# Side-chain chemistry at the interface of a minibinder and a death-on-curing toxin

A surface that mixes charged and nonpolar side chains poses a chemical problem: a binder must displace water from both, and compensate each polar group it buries. The largely helical site considered here is such a surface. It belongs to a death-on-curing family toxin from a type II toxin-antitoxin system of *Brucella pituitosa*.

Target sequence: MLLNAIHGLWLNLQNSFNWLASRDVCEINQHVVKTSGEPYSLLDIGKLEGALSRPYSEWAYNSEENVVVLGVEYMVSIAGAHAFMQGNKRTGFIAGRTFMQFHGYDFHVPDTEETAKIFTGVIAHKLDFAAFYTHLEQHIVQIDE

Starting minibinder, 63 residues: MKKKLNITPEELFKKLGFIFDNYDIKSDEDMNKAAKQFPKEQQEALKMAYQYVKFANKYLGKD

Folding the sequences together gives this model.
């Protein structure tokens, strides 16, 4: 019992990520809507907090350690939570990409509608989450050596 | 151990906001010039963040 608790704490300290805070995501939304001339409004902090907990829960309880998967989890959960008045999809996409970049992965942004259609299809439950992950994996560039 | 940028998400987006508030950014070149005021290791992160903002506004803003 005590040894299991110590192992759990040790694993969390060794394998934890820099999780996005609600303040970080709000900052992203503020900039996104500013660049498009839309008003900023956070409608429901509880929905935002719920969305941010999903990648953490996948790591903590389902042993998910794939940075790209966790980043896509942020993208989909934030976009689908509708916590903001405007820019939920844009905010989710940027937030998940930021998480990946801070953990050593990024991708070249394709100047095509294909990426956007796959992303919105996953949010709308018309495509499998794996389809978006597979698409992004084809474009992933590991940033470090 | 996974590699991290030497800038927080909050700092990155505050610097983007500063650039947009003080410069008329209409192109990659405008962004590249504005980003030069910051440490070189942060310039690529800022330029890439701009690409994601452009993608998001172009393809995700309406639908």
């Amino acid at each position: 019992m005590l040894l299991n608790a110590i192992h759990g704490l040790w694993l969390n300290l060794q394998n934890s990520f820099n999780w996005l805070a609600s303040r970080d995501v709000c900052e992203i939304n503020q900039h996104v809507v500013k660049t498009s001339g839309e008003p900023y409004s956070l409608l429901d902090i509880g929905k935002l907090e719920g969305a941010l907990s999903r990648p953490y829960s996948e790591w903590a309880y389902n042993s998910e350690e794939n940075v790209v998967v966790l980043g896509v989890e942020y993208m989909v959960s934030i976009a689908g939570a509708h916590a903001f008045m405007q820019g939920n999809k844009r905010t989710g996409f940027i937030a998940g990409r930021t998480f990946m970049q801070f953990h050593g992965y990024d991708f070249h942004v394709p100047d095509t509608e294909e990426t956007a259609k796959i992303f919105t299809g996953v949010i709308a439950h018309k495509l499998d989450f794996a389809a978006f992950y597979t698409h992004l994996e084809q474009h992933i560039v590991q940033i470090d050596e | 151990m996974k590699k991290k940028l030497n800038i927080t998400p909050e700092e990155l987006f505050k610097k983007l906001g500063f650039i947009f508030d003080n410069y008329d950014i209409k192109s990659d070149e405008d962004m590249n010039k504005a980003a030069k005021q910051f440490p070189k290791e942060q310039q690529e992160a800022l330029k890439m963040a701009y690409q994601y903002v452009k993608f998001a506004n172009k393809y995700l803003g309406k639908d």

All complexes are computer models, and the binding outcomes drawn from them are predictions rather than measurements. Each mutant is made from, and compared with, the best binder so far, called the parent sequence.

## 1. Lys58Pro

Lys58 lies in helix 3 of the starting binder, which has no reliable placement on the target and thus no assignable contacts. Proline here is expected to reduce affinity, and the edit is dropped. The mutant cannot be placed either, so contacts offer no explanation, although proline lacks an amide hydrogen and may disturb the helix.

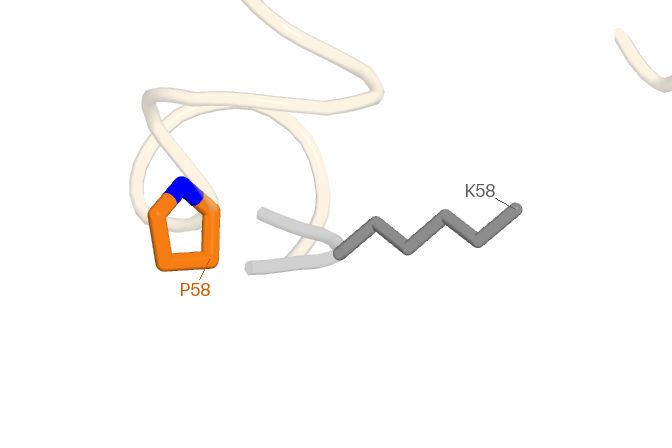
Lys58Pro, with the old binder laid onto the new pose; close-ups show old side chains in gray, new ones in orange and target residues in blue, though none is near enough here. Throughout, dashed lines are the polar contacts of just the one model drawn; some don't hold up in repeat predictions, and the text doesn't count them.

## 2. Tyr52Trp

Tyr52, also in helix 3 and without assignable contacts, becomes tryptophan. This edit is expected to enhance affinity, and the mutant becomes the parent sequence. The binder now adopts a defined pose, with Trp52 against target Ile94, Arg97, Thr98 and Gln101. The broader indole ring probably covers this helical face more fully.

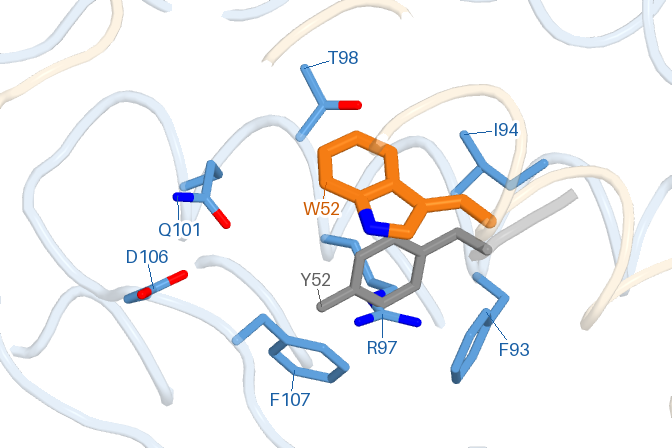
Tyr52Trp with target residues including Ile94, Arg97, Thr98 and Gln101.

## 3. Leu60Asp

Aspartate replaces Leu60, which sits in the loop after helix 3 and touches target Arg90, Phe93, Ala116 and Phe119. The change is expected to reduce affinity greatly and is discarded. No dependable pose remains, plausibly because burying a carboxylate among mostly nonpolar groups costs more than Arg90 can repay.

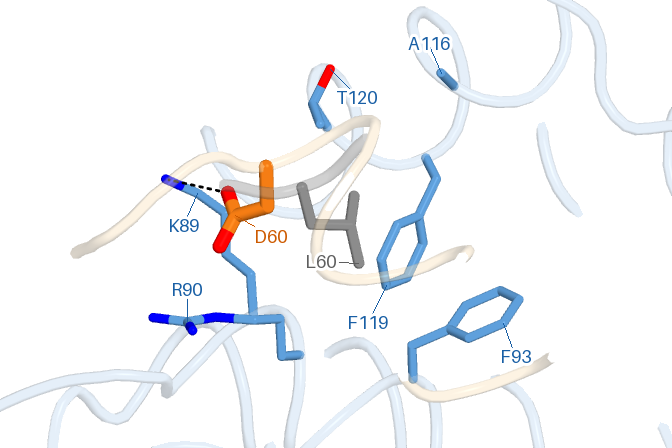
Leu60Asp with target residues including Arg90, Phe93, Ala116 and Phe119.

## 4. Leu60Phe

The same leucine, in the same largely nonpolar pocket, now becomes phenylalanine. This is expected to enhance affinity greatly, and Phe60 joins Trp52 in the parent sequence. The ring meets target Arg90, Phe93, Phe119 and Thr120, and likely suits both its aromatic neighbors and the arginine's flat guanidinium group. In binder helix 1, Pro9 gains contact with target Leu20 and Asp24, and Glu10 with target Arg23, while Leu5 and Ile7 lose contacts, suggesting a wider adjustment.

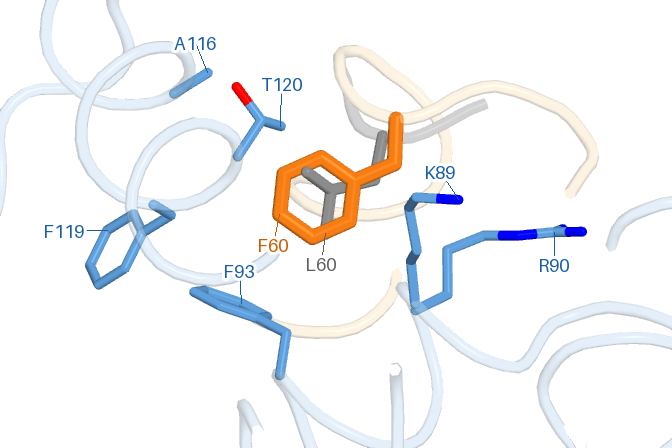
Leu60Phe with target residues including Arg90, Phe93, Phe119 and Thr120.

## 5. Glu10Arg

Glu10 in helix 1 forms a salt bridge with target Arg23 and a backbone hydrogen bond to Asp24, yet lies near the negative charges of Asp24 and Glu27. Arginine in its place is expected to reduce affinity sharply, so glutamate stays. The salt bridge gives way to neighboring positive charges, which suggests that Arg23 matters more here than the nearby acids do.

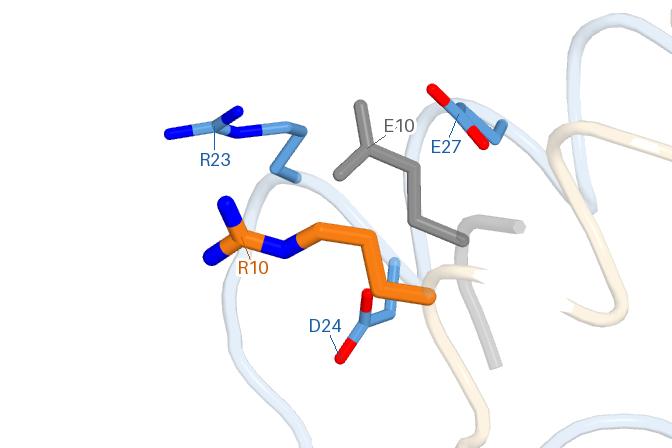
Glu10Arg beside target Arg23, Asp24 and Glu27.

## 6. Phe20His + Lys58Arg

Phe20 in helix 1 rests against target His31 and Thr35, while Lys58 in helix 3 forms a salt bridge with target Asp111. Histidine and arginine at these respective positions are expected to enhance affinity, and both are carried forward. His20 retains only the His31 contact, and Arg58 preserves the bridge. Binder Trp52 gains a hydrogen bond to target Asp106 and binder Met48 reaches Ile143, although Phe60 loses target Phe119. The new contacts may explain the gain, but neither edit can be credited alone.

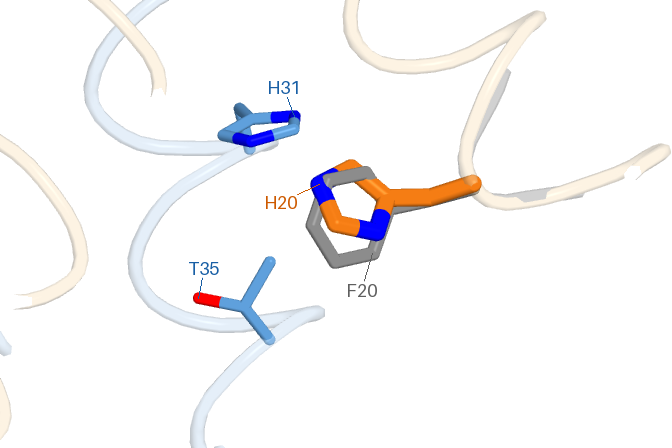
Phe20His beside target His31 and Thr35.

## 7. Trp52Glu + Asn57Thr

Both edits fall in helix 3, where Trp52 spans target Ile94, Arg97, Thr98, Gln101 and Asp106, and Asn57 hydrogen-bonds to target Thr35 and Arg90. The pair is expected to reduce affinity and is not kept. Glu52 makes a salt bridge with Arg97 and a hydrogen bond to Thr98, while Thr57 only grazes Arg90. These polar gains apparently cannot offset the combined loss of the indole surface and the asparagine's bonds.

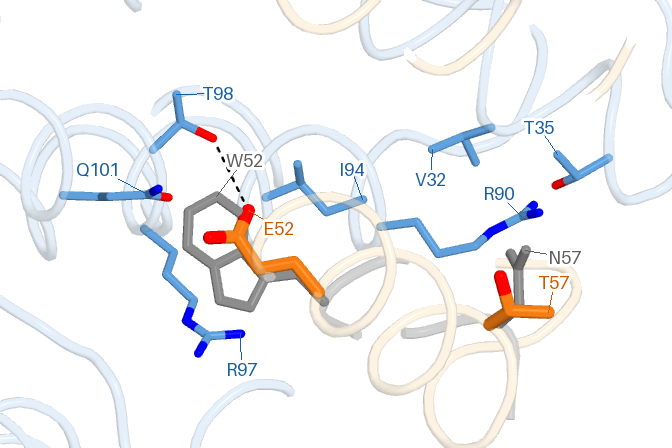
Trp52Glu + Asn57Thr with target residues including Thr35, Arg90, Arg97 and Thr98.

## 8. Leu5Lys

Lysine replaces Leu5, which touches target Phe102 from the binder's N-terminal loop. Affinity is expected to remain about the same, and the parent sequence stands. Lys5 contacts target Gln101 and Phe102, perhaps because its methylene chain can stand in for leucine. Elsewhere, binder Tyr59 gains a hydrogen bond to the target's Thr112 backbone as Trp52 loses its bond to Asp106.

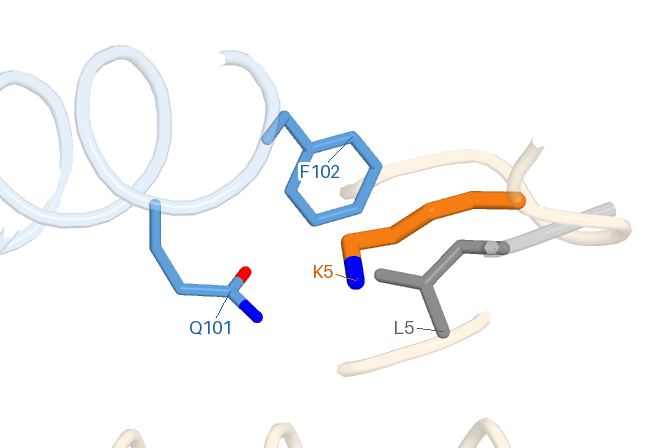
Leu5Lys beside target Gln101 and Phe102.

## 9. Glu10Asp

This edit shortens Glu10, the partner of target Arg23, while preserving its charge. It is expected to reduce affinity and is set aside. Asp10 keeps the salt bridge and the backbone hydrogen bond to target Asp24, so the contacts do not explain the decline. Glutamate's longer reach may allow better geometry.

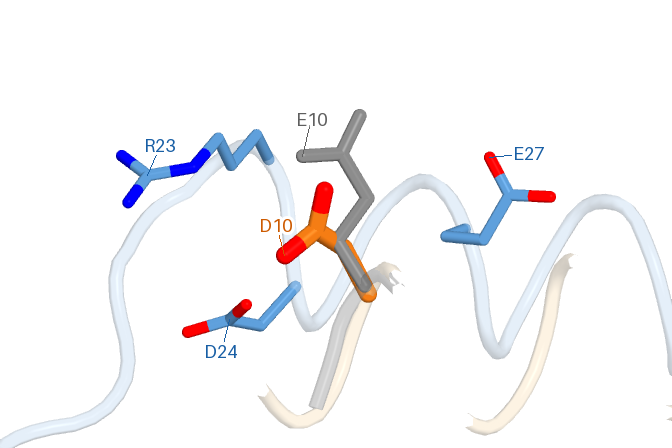
Glu10Asp beside target Arg23, Asp24 and Glu27.

## 10. Phe13Lys + Phe55Leu

Phe13 in helix 1 lies among target Glu27, Ile28, His31, Ile94 and Thr98, and Phe55 in helix 3 meets target Phe93, Asp111, Thr115 and Ala116. Exchanging them for lysine and leucine is expected to reduce affinity greatly, so both rings stay. The mutant has no well-defined placement. Burying lysine's charge beside the isoleucines is a likely cause, though the smaller residue at position 55 may contribute.

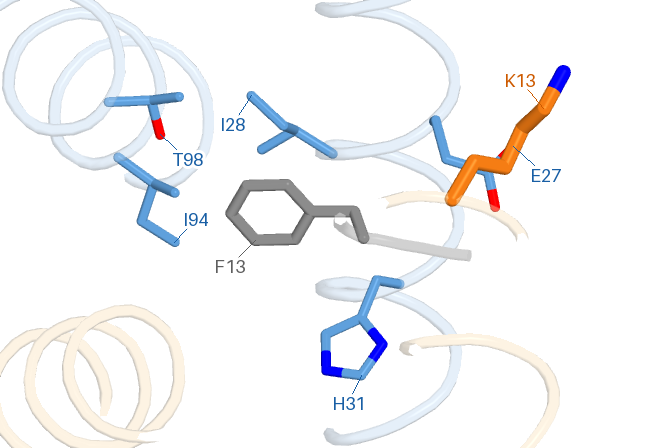
Phe13Lys, with the mutant laid onto the earlier design's pose, among target Glu27, Ile28, His31, Ile94 and Thr98.

## 11. Leu12Tyr + Phe60Tyr

Tyrosine replaces both Leu12 in helix 1, which touches target Phe102, and Phe60, now against target Lys89, Arg90, Phe93 and Thr120. Together the edits are expected to reduce affinity substantially, and neither is retained. Tyr12 contacts target Thr98 and Phe102, and Tyr60 stays in the pocket, but binder Pro9 and Glu10 lose interactions with Asp24. Added bulk may displace helix 1, or the pocket may disfavor a hydroxyl; this mutant cannot separate the two.

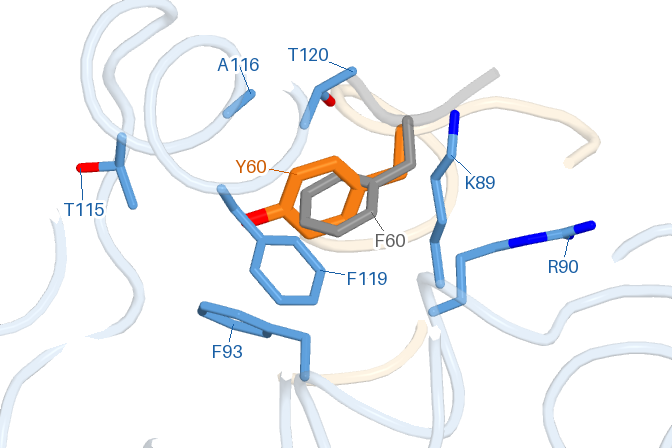
Phe60Tyr with target residues including Arg90, Phe93, Ala116 and Phe119.

## 12. Pro9Asp

Pro9, early in helix 1, nestles against target Leu20, Asp24, Thr98 and Phe102. Aspartate here is expected to reduce affinity sharply, leaving the parent sequence unchanged. The binder can no longer be placed reliably, probably because a carboxylate suits neither the nonpolar neighbors nor the like charge of Asp24.

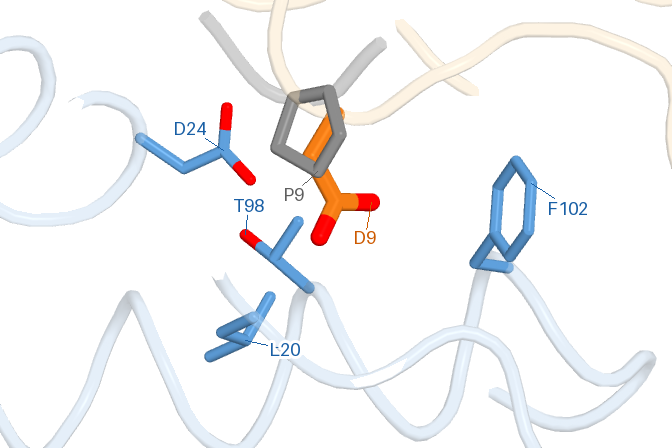
Pro9Asp among target Leu20, Asp24, Thr98 and Phe102.

## 13. Phe60Asn

Asparagine puts a small, neutral amide where Phe60 meets target Lys89, Arg90, Phe93 and Thr120. The edit is expected to reduce affinity greatly and is dropped. Asn60 makes only glancing contact with Arg90. Read alongside Leu60Asp, this suggests that neutrality is insufficient and that the pocket needs nonpolar bulk.

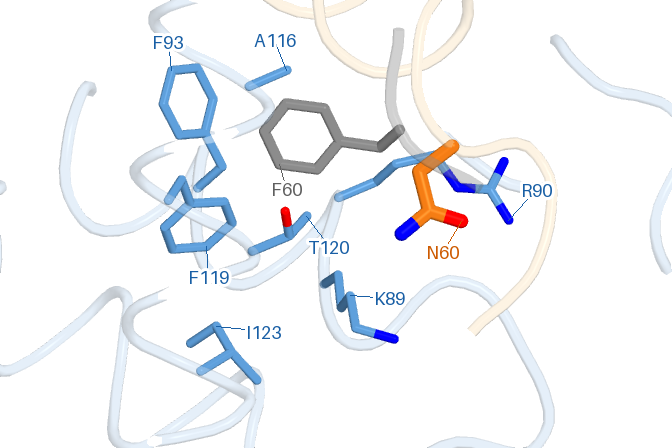
Phe60Asn with target residues including Lys89, Arg90, Phe93 and Thr120.

## 14. Leu16Phe + Gly61Gln

Leu16 in helix 1 touches target His31, and Gly61 in the C-terminal loop just brushes target Arg90. Enlarging them to phenylalanine and glutamine is expected to reduce affinity substantially, so the parent sequence stands. Phe16 still meets His31, Gln61 finds no lasting partner, and binder Pro9 and Glu10 again lose interactions with Asp24. The ring may shift helix 1, or the loop may need glycine's flexibility.

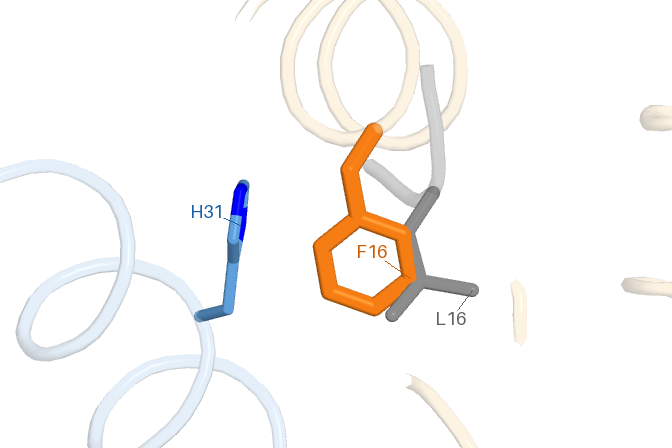
Leu16Phe beside target His31.

## 15. Ala56Arg

Ala56 in helix 3 sits against target Arg90 and Phe93. Substituting arginine is expected to reduce affinity greatly, and alanine is kept. No credible pose emerges. The long side chain probably lacks room, and it would also bring positive charge toward Arg90.

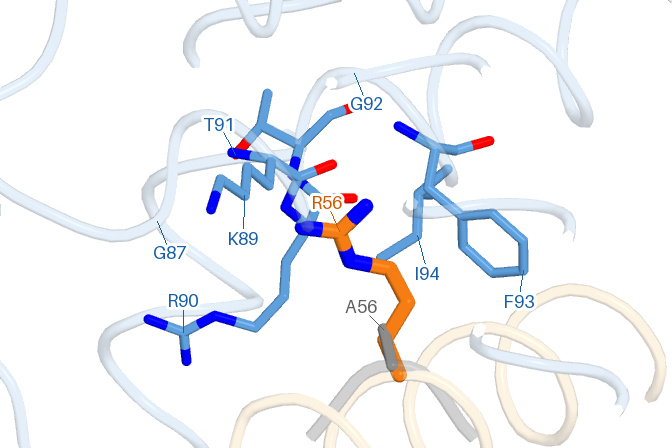
Ala56Arg, with the mutant laid onto the earlier design's pose, near target residues including Lys89, Arg90, Phe93 and Ile94.

## 16. Ala56Lys

Lysine, slimmer than arginine, now replaces the same alanine beside target Arg90 and Phe93. It too is expected to reduce affinity greatly and is discarded. The placement is again uncertain. Because both replacements are long and cationic, crowding and repulsion remain plausible and cannot be told apart.

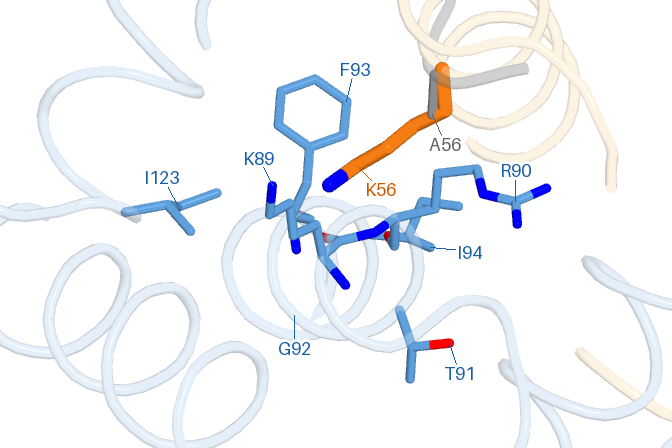
Ala56Lys, with the mutant laid onto the earlier design's pose, near target residues including Arg90, Phe93, Ile94 and Ile123.

## 17. Glu10Leu + Phe13Leu

Leucine replaces two helix 1 residues: Glu10, paired with target Arg23, and Phe13, which spans target Glu27, Ile28, His31, Ile94 and Thr98. The combination is expected to reduce affinity sharply and is not adopted. Leu10 touches target Asp24 and Phe102 with no salt bridge, and Leu13 reaches only the isoleucines. Binder Pro9 leaves target Leu20 and Asp24, while binder Lys14 pairs with Glu27. Helix 1 appears to slip, and either edit could be responsible.

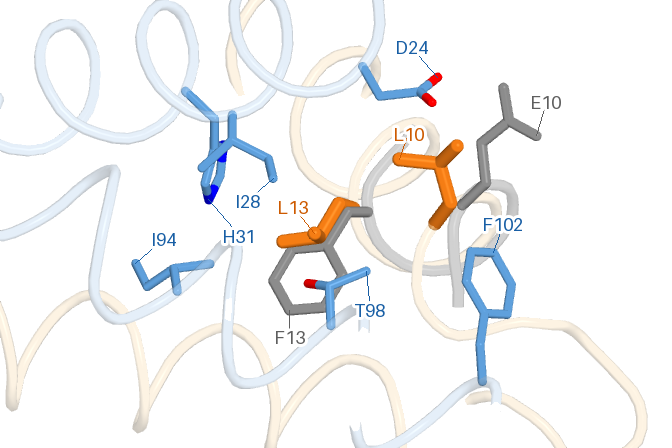
Glu10Leu + Phe13Leu, with the old binder laid onto the new pose, near target residues including Asp24, Ile28, Ile94 and Phe102.

## What the predictions favor

The best design is mutant 6, which carries Phe20His + Tyr52Trp + Lys58Arg + Leu60Phe. Together these edits are expected to enhance affinity greatly over the start, and the interface is modelled with confidence.

Final sequence: MKKKLNITPEELFKKLGFIHDNYDIKSDEDMNKAAKQFPKEQQEALKMAYQWVKFANRYFGKD

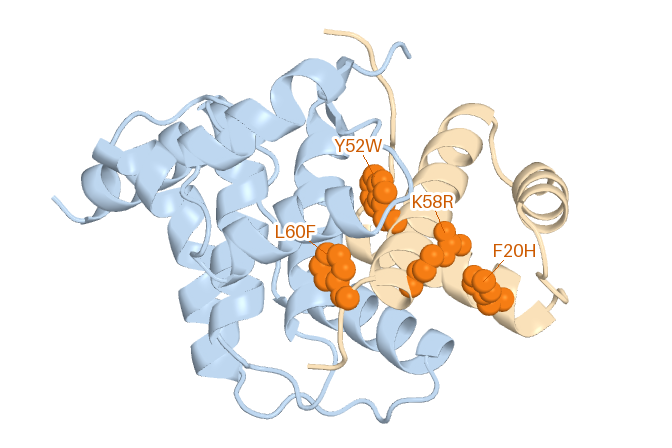
The final complex, with the target in pale blue, the binder in pale orange and side chains that differ from the start as orange spheres.

The predictions most clearly favor two aromatic anchors: tryptophan at binder position 52, across the target surface from Ile94 to Asp106, and phenylalanine at 60, against target Arg90 and Phe93. Between them, position 56 appears to need a small residue such as alanine. Binder Phe55, the hydrogen-bonding Asn57 and a cation at 58 facing target Asp111 complete this face, although their individual contributions are not isolated.

In helix 1, the models favor proline at 9 beside target Leu20 and Phe102, and glutamate, in preference to aspartate, at 10 opposite target Arg23. Paired edits also suggest keeping phenylalanine at 13, between target Ile28 and Ile94. Binder position 5 tolerates either leucine or lysine.

The predictions disfavor small polar or acidic residues at 60, long cations at 56, aspartate at 9, arginine at 10 and proline at 58. Extra bulk at 12 or 16 is also suspect, though tested only alongside other edits. Overall, they favor nonpolar side chains sized to each recess, bordered by charges that meet a specific partner on the target.